# A nanobody on the Tistrella mobilis plasmid stabilization protein: a residue-by-residue review

The target was a plasmid stabilization system protein from *Tistrella mobilis*, possibly shown here as a single domain. The binder was a nanobody of 123 residues, numbered sequentially along the chain. Everything below, the structures and the verdicts on binding alike, was computed from predicted models of the interface and not measured.

Target sequence: MYRHVYSPNARRQLTTLYGYIAEASGPERARGYLQRIDDFCGLLTTFPRLGRNRSDVMPGLRVAVFERRVTIAYRHDVDRLTVIDILYRGRNVEAYWRQPPPK

Starting binder sequence: QVQLQESGGGLVQAGGSLRLSCTTSGLTSSIGALSWFRQAPGEEREFVGAIIVREDLTDYADSVKGRFTISRDNAKNTFYLQMNSLKTEDTAVYYCAAQVPIPGRTGYFRVYWGQGTQVTVSS

The two are predicted to dock like this:
């Protein structure tokens, strides 16, 4: 069984998302939400074509939306799924992807 | 005990339709994904389609896309595979499978299989 992995950038974005939800609704709600994201990414590993093809942004990129709030950008190689970005709250993902990547 | 039971298989003429059912029971947690597979004699089991239940996101094999649709009835704990415009190559035993989250291991799922139901499409 393969486990999906988070890029360094996606891990930072998860930490930011945790902070948003924990501040608004408490750490239990935040932890639960991140667990559901992790489960969703695990399901994408089994069904990688569920995300829309966005090879126009980055070769091999696919994009799925979790709970109509979170955009999950990922790549799927033969037996591994790598989460590239996790973008919350209707952020303009096109504008985000045109910006230089943060270090 | 988690159990999946398929029904609705049978004999149908090419161009016809069938609806398969997959009834779930014994679940202590929600299903992450529900999938349909099929296997013809002497062939490997082939993916047909799946739904990620919470997100209502579906995917289908290219060979059935546009002809097959997954749906569900929450009140009956039942998922459906609507099969339209059937072809002789759709003849197979159809299985449903459920991926159920493993408590304490986020991102990991236990898979449960049904017994299968025969679909035969005659020309």
């Amino acid at each position: 069984m393969y486990r999906h992995v988070y890029s360094p950038n996606a891990r930072r974005q998860l930490t930011t998302l945790y902070g948003y939800i924990a501040e608004a609704s408490g750490p239990e709600r935040a932890r639960g939400y991140l667990q559901r994201i992790d489960d969703f990414c695990g399901l994408l590993t089994t069904f990688p074509r569920l995300g829309r093809n966005r090879s126009d942004v980055m070769p091999g990129l696919r994009v799925a939306v979790f709970e109509r709030r979170v955009t999950i950008a990922y790549r799927h190689d033969v037996d591994r799924l790598t989460v590239i970005d996790i973008l919350y709250r209707g952020r303009n993902v096109e504008a985000y992807w045109r910006q230089p990547p943060p270090k | 005990q988690v159990q999946l039971q398929e029904s609705g298989g049978g004999l149908v003429q090419a161009g016809g339709s069938l609806r398969l059912s997959c009834t779930t029971s014994g679940l202590t947690s929600s299903i992450g994904a529900l999938s349909w597979f099929r296997q013809a004699p002497g062939e490997e089991r082939e993916f047909v389609g799946a739904i990620i239940v919470r997100e209502d996101l579906t995917d289908y094999a290219d060979s059935v896309k546009g002809r097959f649709t997954i749906s569900r009835d929450n009140a009956k704990n039942t998922f459906y595979l609507q099969m339209n415009s059937l072809k002789t190559e759709d003849t197979a035993v159809y299985y449903c499978a459920a991926q159920v989250p493993i408590p304490g291991r986020t991102g990991y799922f236990r898979v449960y299989w049904g017994q299968g139901t025969q679909v035969t499409v005659s020309s």

## The site

The nanobody sat over a mostly greasy patch of the target. The target's F40, L43 and L44, on a helix, formed its middle, with F47 and L50 in the loop that follows and F66 on a strand. Charged residues ringed the patch: D38 and D39 on one side, R49 on another, and E67 at the far edge.

In the starting model, three loops of the binder shared the work. From CDR1, A33 and S35 lay against the target's F47, as did the binder's own F47 from the framework. In CDR2, I52 and L57 covered F40, with I52 also reaching L43 and L50. R54 paired with E67, E55 bonded to the backbone of E67, and D59 formed a salt bridge with R49. In CDR3, Q99 touched L43 and F47, T106 and G107 met the acidic helix residues, Y108 lay on R3, and F109 nestled against D39, G42 and L43.

Each mutant was compared with the template, meaning the best design so far. A mutation was carried forward only if it was predicted to improve on that template.

## CDR3 beside D39 and CDR2 beside E67

In our computational screen, G107H was predicted to weaken binding, so the template stayed as it was. G107 sits in CDR3, where its backbone hydrogen-bonded to the target's D39. Histidine put a bulky ring where there had been no side chain at all, and the model could not place that ring reliably. A plausible reading is that this spot had little room for a side chain, although histidine's possible attraction to the nearby acids made it a reasonable thing to try.

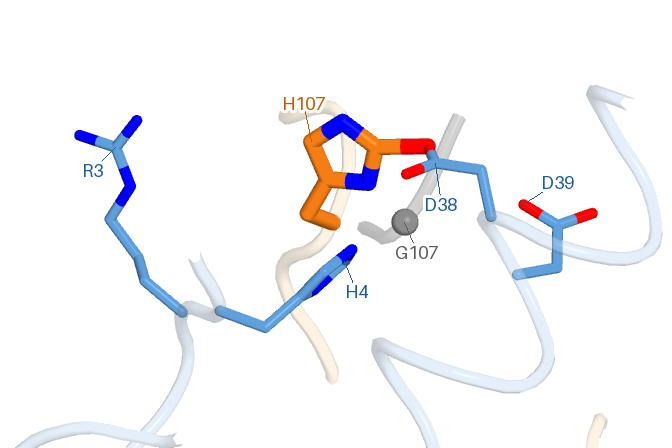
Close-up of G107H, with the old side chain in gray, the new one in orange and the target's R3, H4, D38 and D39 in blue. These views use one predicted model apiece and draw its polar contacts as dashes; the text follows the consensus of the predictions, so the two can differ.

Following E55N, the target was expected to be bound less well than by the template, which was kept. E55, in CDR2, lay against the target's F40, F66 and E67, and its side chain hydrogen-bonded to the backbone of E67. It also carried the same charge as E67, so a neutral replacement might have looked like a relief. Asparagine is shorter as well as uncharged, however, and its position in the model was uncertain. The likeliest inference is that the contacts made by glutamate outweighed the cost of the neighboring negative charge.

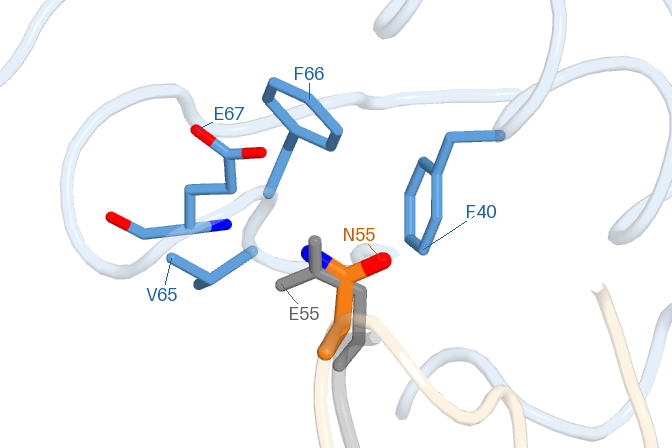
Close-up of E55N beside the target's F40, V65, F66 and E67.

As far as binding the target goes, R54F was predicted to be detrimental, and the template did not change. R54 is the CDR2 neighbor of E55. It formed a salt bridge with the target's E67 while lying close to R36, a residue of like charge. Phenylalanine removed the repulsion from R36 but also gave up the pairing with E67, and the model settled on no dependable position for the ring. Losing the salt bridge is the simplest inferred reason for the result.

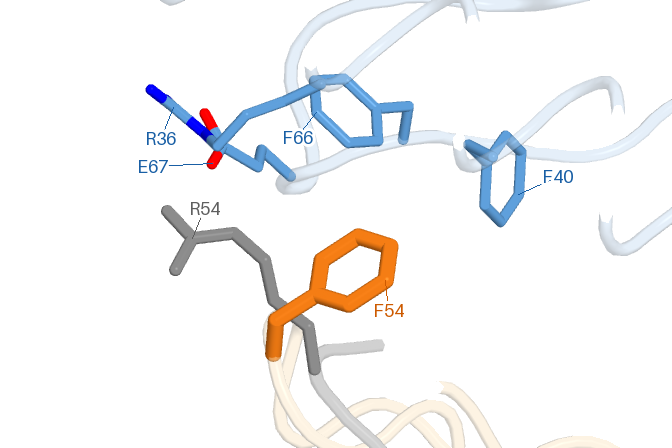
Close-up of R54F with the target's R36, F40, F66 and E67.

The entry for the E55F variant of this binder carried the verdict of a predicted impaired binder, and the template was retained. Here the acid at position 55 gave way to a large aromatic ring. With F40 and F66 close by, a greasy side chain had some appeal, yet the model gave the new ring no trustworthy placement. Phenylalanine cannot make the hydrogen bond that E55 made to the backbone of E67, which probably contributed to the loss.

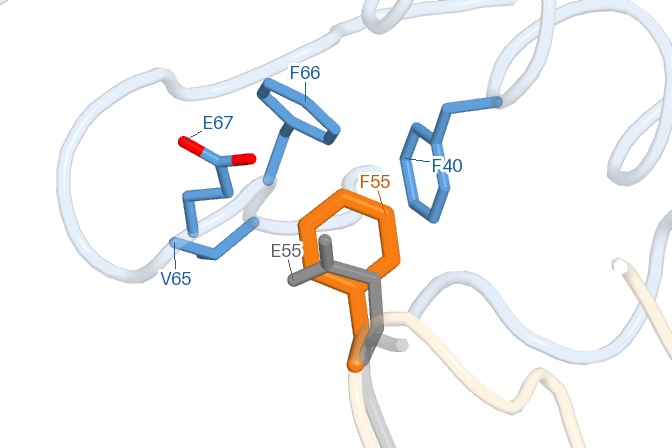
Close-up of E55F, the variant laid onto the earlier design's pose, with the target's F40, V65, F66 and E67.

## The CDR2 turn and its surroundings

In our computational screen, D56G was predicted to strengthen binding by a large margin, and it was carried into the template. D56 sits in CDR2 between E55 and L57, and neither the aspartate nor the glycine that replaced it held any steady contact with the target. The one change noted elsewhere was a loss, the backbone hydrogen bond from T106 to the target's R3. The contacts therefore do not explain the gain. Glycine does allow a loop more freedom, and it removes a negative charge, but whether either mattered here is unknown.

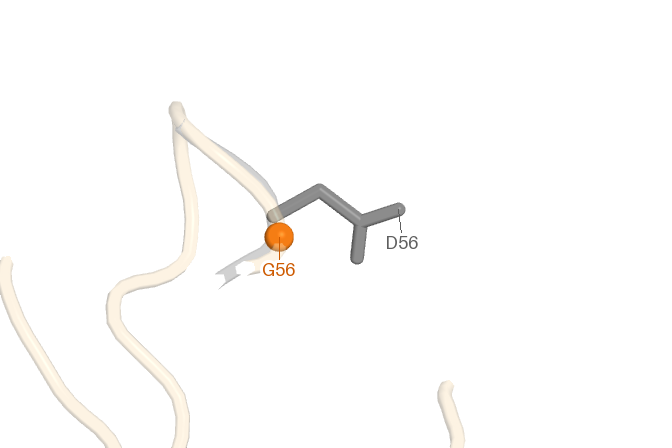
Close-up of D56G, where no target residue is close enough to be drawn.

Following G107Q, made on the template that now carried D56G, the target was expected to be bound far worse, and the mutation was dropped. As before, the backbone of G107 hydrogen-bonded to the target's D39. Glutamine is flexible and polar, quite unlike histidine's ring, but its side chain could not be placed with confidence either. Both replacements added bulk to a position that had none, so the inference of limited space still held.

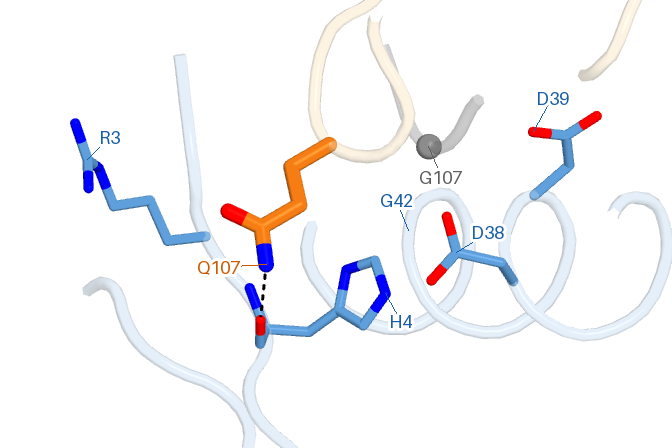
Close-up of G107Q with the target's R3, H4, D38, D39 and G42.

As far as binding the target goes, E55F in this newer template was predicted to be strongly detrimental, and it was not kept. In this model E55 still lay against the target's F40 and F66 and close to the like-charged E67, but its hydrogen bond to the backbone of E67 was no longer seen. Losing that bond therefore cannot account for the verdict here. The phenylalanine again had no settled position, and the contacts offer no firmer explanation than that.

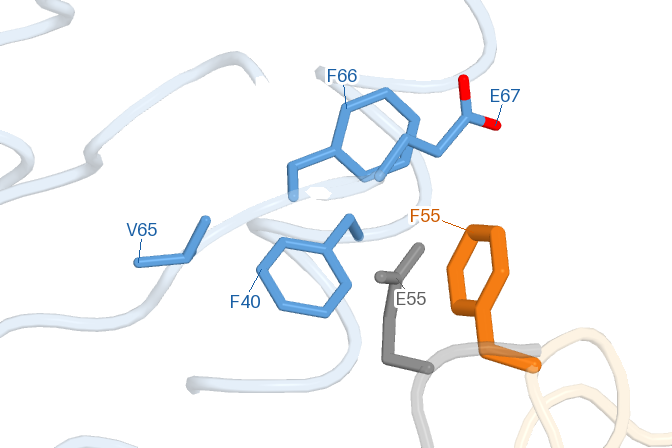
Close-up of E55F in the template carrying D56G, with the target's F40, V65, F66 and E67.

## CDR3 over T46 and F47, and its neighbors

The entry for the Q99Y variant of this binder carried the verdict of a predicted improved binder, by a large margin, and the mutation joined D56G in the template. Q99, in CDR3, had touched the target's L43, T46 and F47 and hydrogen-bonded to T46. Tyrosine gave up that bond and the contact with L43 but stayed against T46 and F47. Around it, A33 now reached L43 and L57 reached L50. An aromatic side chain is a natural partner for the ring of F47, and this, together with the fuller greasy contact nearby, is the likely source of the gain.

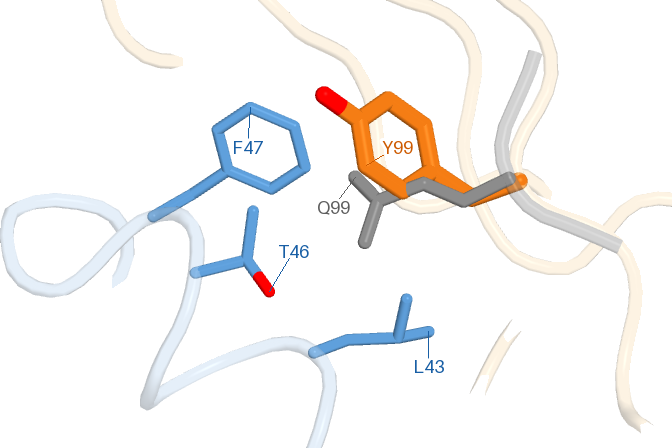
Close-up of Q99Y with the target's L43, T46 and F47.

In our computational screen, R54W was predicted to weaken binding severely, so the template kept its arginine. R54 at this stage lay against the target's E67 and formed a salt bridge with it. Tryptophan turned to L43 instead, a sensible greasy partner, but the pairing with E67 was gone. As with phenylalanine at this position, the inference is that an aromatic ring did not make up for the lost positive charge.

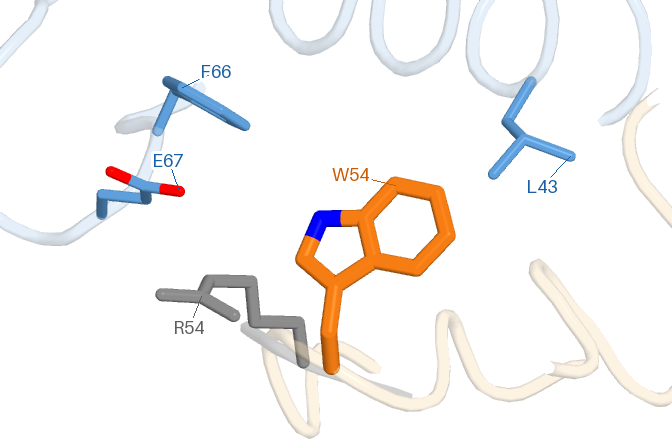
Close-up of R54W with the target's L43, F66 and E67.

Following F109Y, the target was expected to be bound worse than by the template, which was left alone. F109 is a CDR3 residue set against the target's D39, G42 and L43. Tyrosine kept all three contacts, and its side chain added a hydrogen bond to the backbone of D39. On contacts alone it looked like an improvement, so they do not explain the verdict. One possibility is that the extra polar group was costly to bury in a greasy setting.

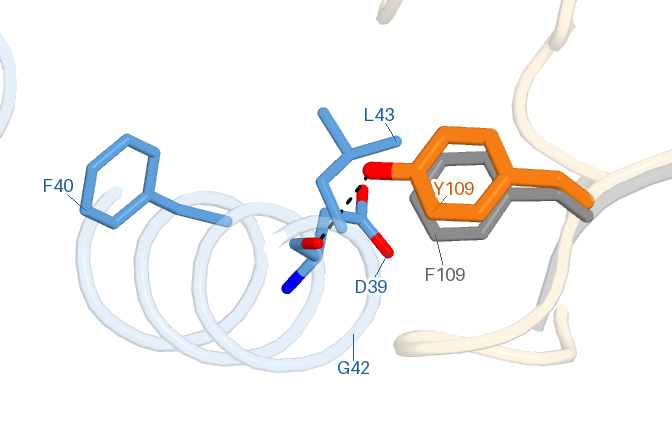
Close-up of F109Y with the target's D39, F40, G42 and L43.

## The greasy center: F40, L43 and L50

As far as binding the target goes, L57R was predicted to be strongly detrimental, and it was discarded. L57, in CDR2, rested on the target's F40 and L50, a greasy side chain on greasy partners. Arginine is longer and positively charged, and the model found no reliable place for it. The probable reason is that a charge had been brought to a surface offering it little in return.

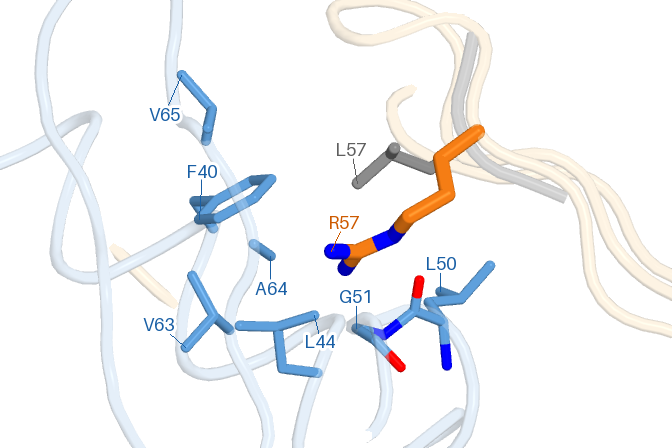
Close-up of L57R, the variant laid onto the earlier design's pose, with the target's F40, L44, L50, G51, V63, A64 and V65.

The entry for the A33V variant of this binder carried the verdict of a predicted impaired binder, by a large margin, and A33 stayed in the template. This CDR1 alanine touched the target's L43 and F47. Valine is also greasy and only slightly larger, so its chemistry suited the neighborhood, yet its side chain had no dependable position. Size is the main difference between the two, which suggests that the fit around A33 was already close.

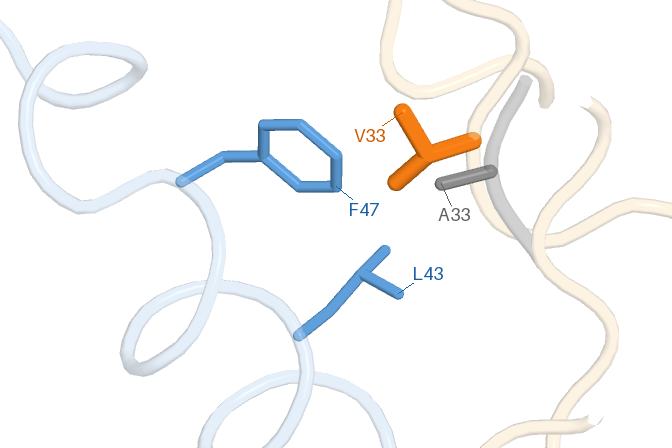
Close-up of A33V with the target's L43 and F47.

In our computational screen, L57E was predicted to weaken binding by a wide margin, and leucine was kept. Glutamate reversed the charge tried with arginine, but it retained only a marginal contact with the target's L50 and none with F40. Since charges of both signs fared badly here, the inference is that the position called for a greasy side chain, not for a particular charge.

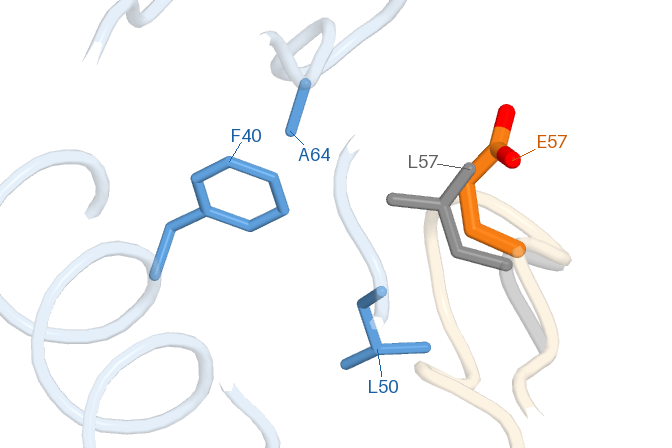
Close-up of L57E with the target's F40, L50 and A64.

## The R49 corner and the edge near D39

Following D59E, the target was expected to be bound worse than by the template, so D59 remained. This CDR2 aspartate lay on the target's R49 and L50 and formed a salt bridge with R49. Glutamate has the same charge and one more carbon. It kept both contacts, added one with the target's F47, and its side chain hydrogen-bonded to the backbone of R49, but the salt bridge was no longer present. That loss is the likeliest reason, which would make the length of the acid matter as well as its charge.

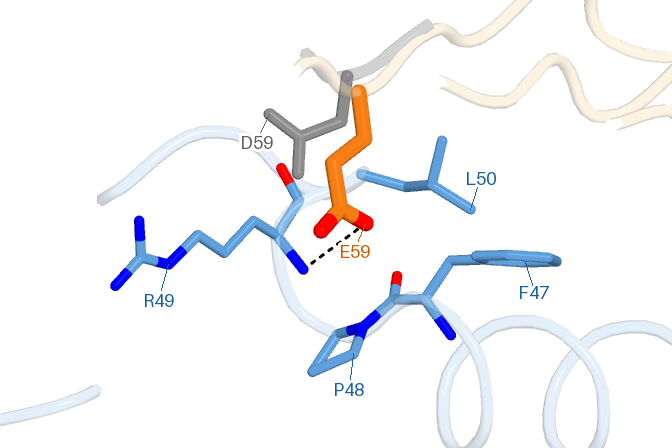
Close-up of D59E with the target's F47, P48, R49 and L50.

As far as binding the target goes, D59W was predicted to be strongly detrimental, and the template was unchanged. Tryptophan removed the negative charge altogether and put a large ring in its place, for which the model had no convincing position. L50 might have welcomed a greasy neighbor, but without the acid there could be no salt bridge to R49, and that probably weighed more.

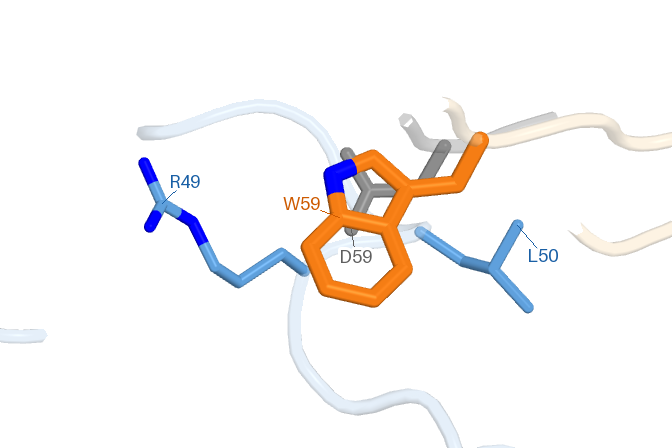
Close-up of D59W with the target's R49 and L50.

The entry for the F109I variant of this binder carried the verdict of a predicted impaired binder, and phenylalanine was retained in CDR3. Isoleucine is greasy but lacks the flat ring, and it made only weak contact with the target's G42, L43 and T46. P101 moved into contact with D39 and L43. Against that, A33 lost L43, T106 lost Q35, and the backbone hydrogen bond from G107 to D39 disappeared. The ring of F109 seems to have filled this space in a way the smaller side chain could not.

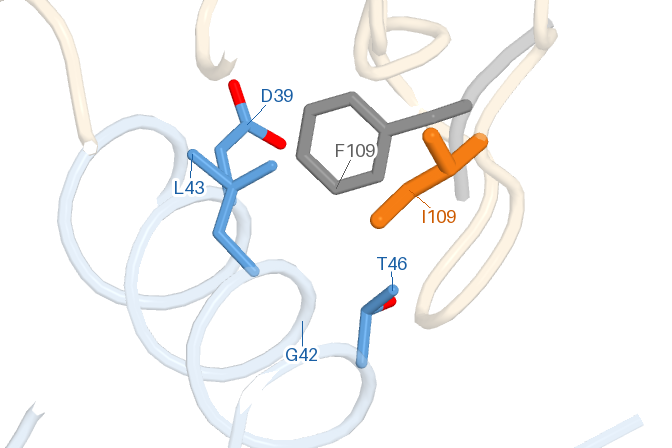
Close-up of F109I with the target's D39, G42, L43 and T46.

In our computational screen, T58Y was predicted to weaken binding, and it was not carried forward. T58, in CDR2, only grazed the target's L50, and the much larger tyrosine did no more. Meanwhile the neighboring L57 lost its own contact with L50. The added bulk may have disturbed that better-placed leucine while earning nothing itself.

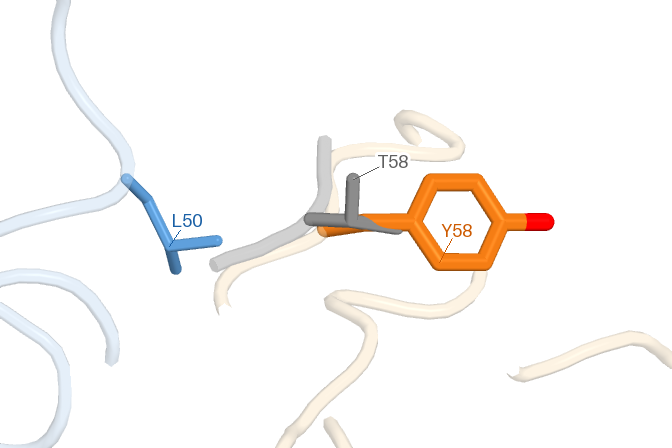
Close-up of T58Y with the target's L50.

Following D59Y, the target was expected to be bound far worse than by the template, and the aspartate was kept. Tyrosine offered a ring with a polar end in place of the acid, but the model could not settle its position. Like tryptophan, it has no negative charge with which to pair with the target's R49, and the loss of that pairing is again the simplest inference.

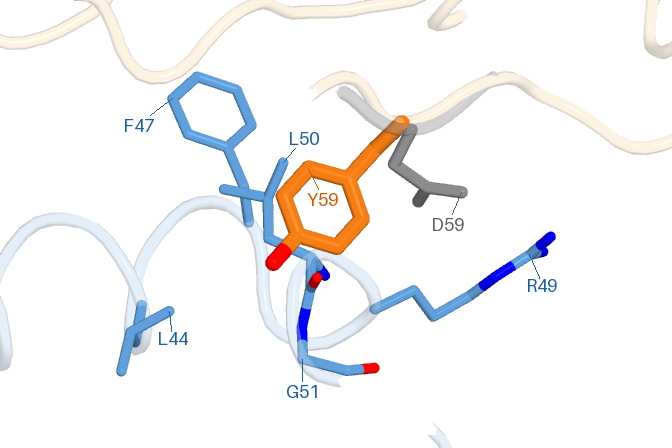
Close-up of D59Y, the variant laid onto the earlier design's pose, with the target's L44, F47, R49, L50 and G51.

As far as binding the target goes, G107Q in the template carrying D56G/Q99Y was predicted to be strongly detrimental, and glycine stayed. This time the glutamine had a clear position, against the target's Y2 and H4, and P101 gained contact with D39. The costs were spread more widely: the backbone hydrogen bond from G107 to D39 was lost, as were the contacts of L57 with L50, T106 with D38 and Y108 with R3. A side chain at 107 could evidently find partners, but probably only by disturbing better ones.

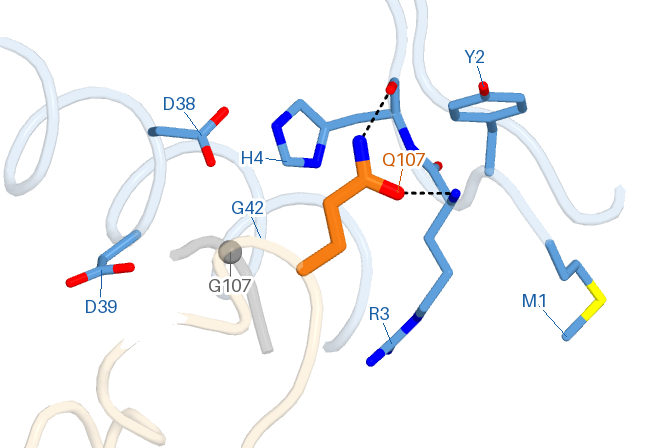
Close-up of G107Q in the template carrying D56G/Q99Y, with the target's M1, Y2, R3, H4, D38, D39 and G42.

## The final design

The best design overall was the starting nanobody with D56G/Q99Y, predicted to bind far better than the start. Its interface was modeled with moderate confidence.

Final binder sequence: QVQLQESGGGLVQAGGSLRLSCTTSGLTSSIGALSWFRQAPGEEREFVGAIIVREGLTDYADSVKGRFTISRDNAKNTFYLQMNSLKTEDTAVYYCAAYVPIPGRTGYFRVYWGQGTQVTVSS

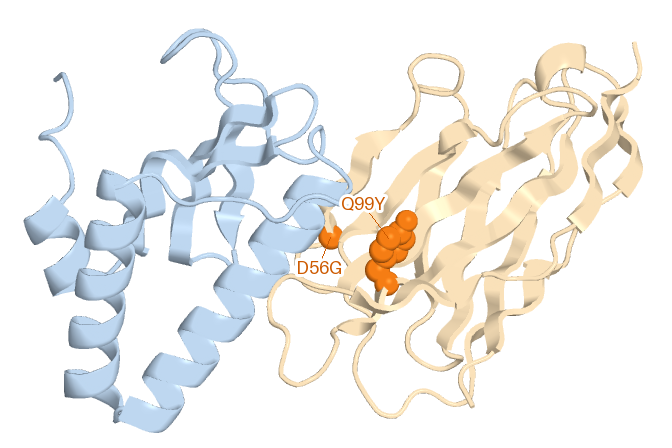
The whole final complex, with the target in pale blue, the binder in pale orange and the side chains that differ from the start as orange spheres.

## What this target wants from a binder

The predictions favored a greasy center held in place by well-matched charges at the rim. Over the target's F40 and L50, position 57 needed a greasy side chain, and leucine was preferred to either charge. Beside L43 and F47, position 33 favored the small alanine, and even valine was too much. Position 99 favored an aromatic residue against F47, with tyrosine clearly ahead of glutamine. Position 109 favored phenylalanine itself: isoleucine filled the space poorly, and tyrosine fell short despite an extra hydrogen bond.

At the rim, position 54 favored arginine, which paired with the target's E67, over either aromatic ring tried. Position 59 favored aspartate, the only residue tested there that kept the salt bridge to R49. Position 55 favored glutamate, though its closeness to E67 makes the reason less certain. Position 107 favored glycine, whose backbone met D39, and position 58 favored a modest threonine over a bulky tyrosine. Glycine at position 56 was strongly preferred to aspartate, but no contact explains why, so that lesson is best applied to this loop alone.

The predictions advise against placing charges over the greasy center, trading rim salt bridges for aromatic rings, and adding bulk where the fit is already close. They also caution against judging a mutation by its new contacts alone, since several mutants gained some and were still predicted to bind less well.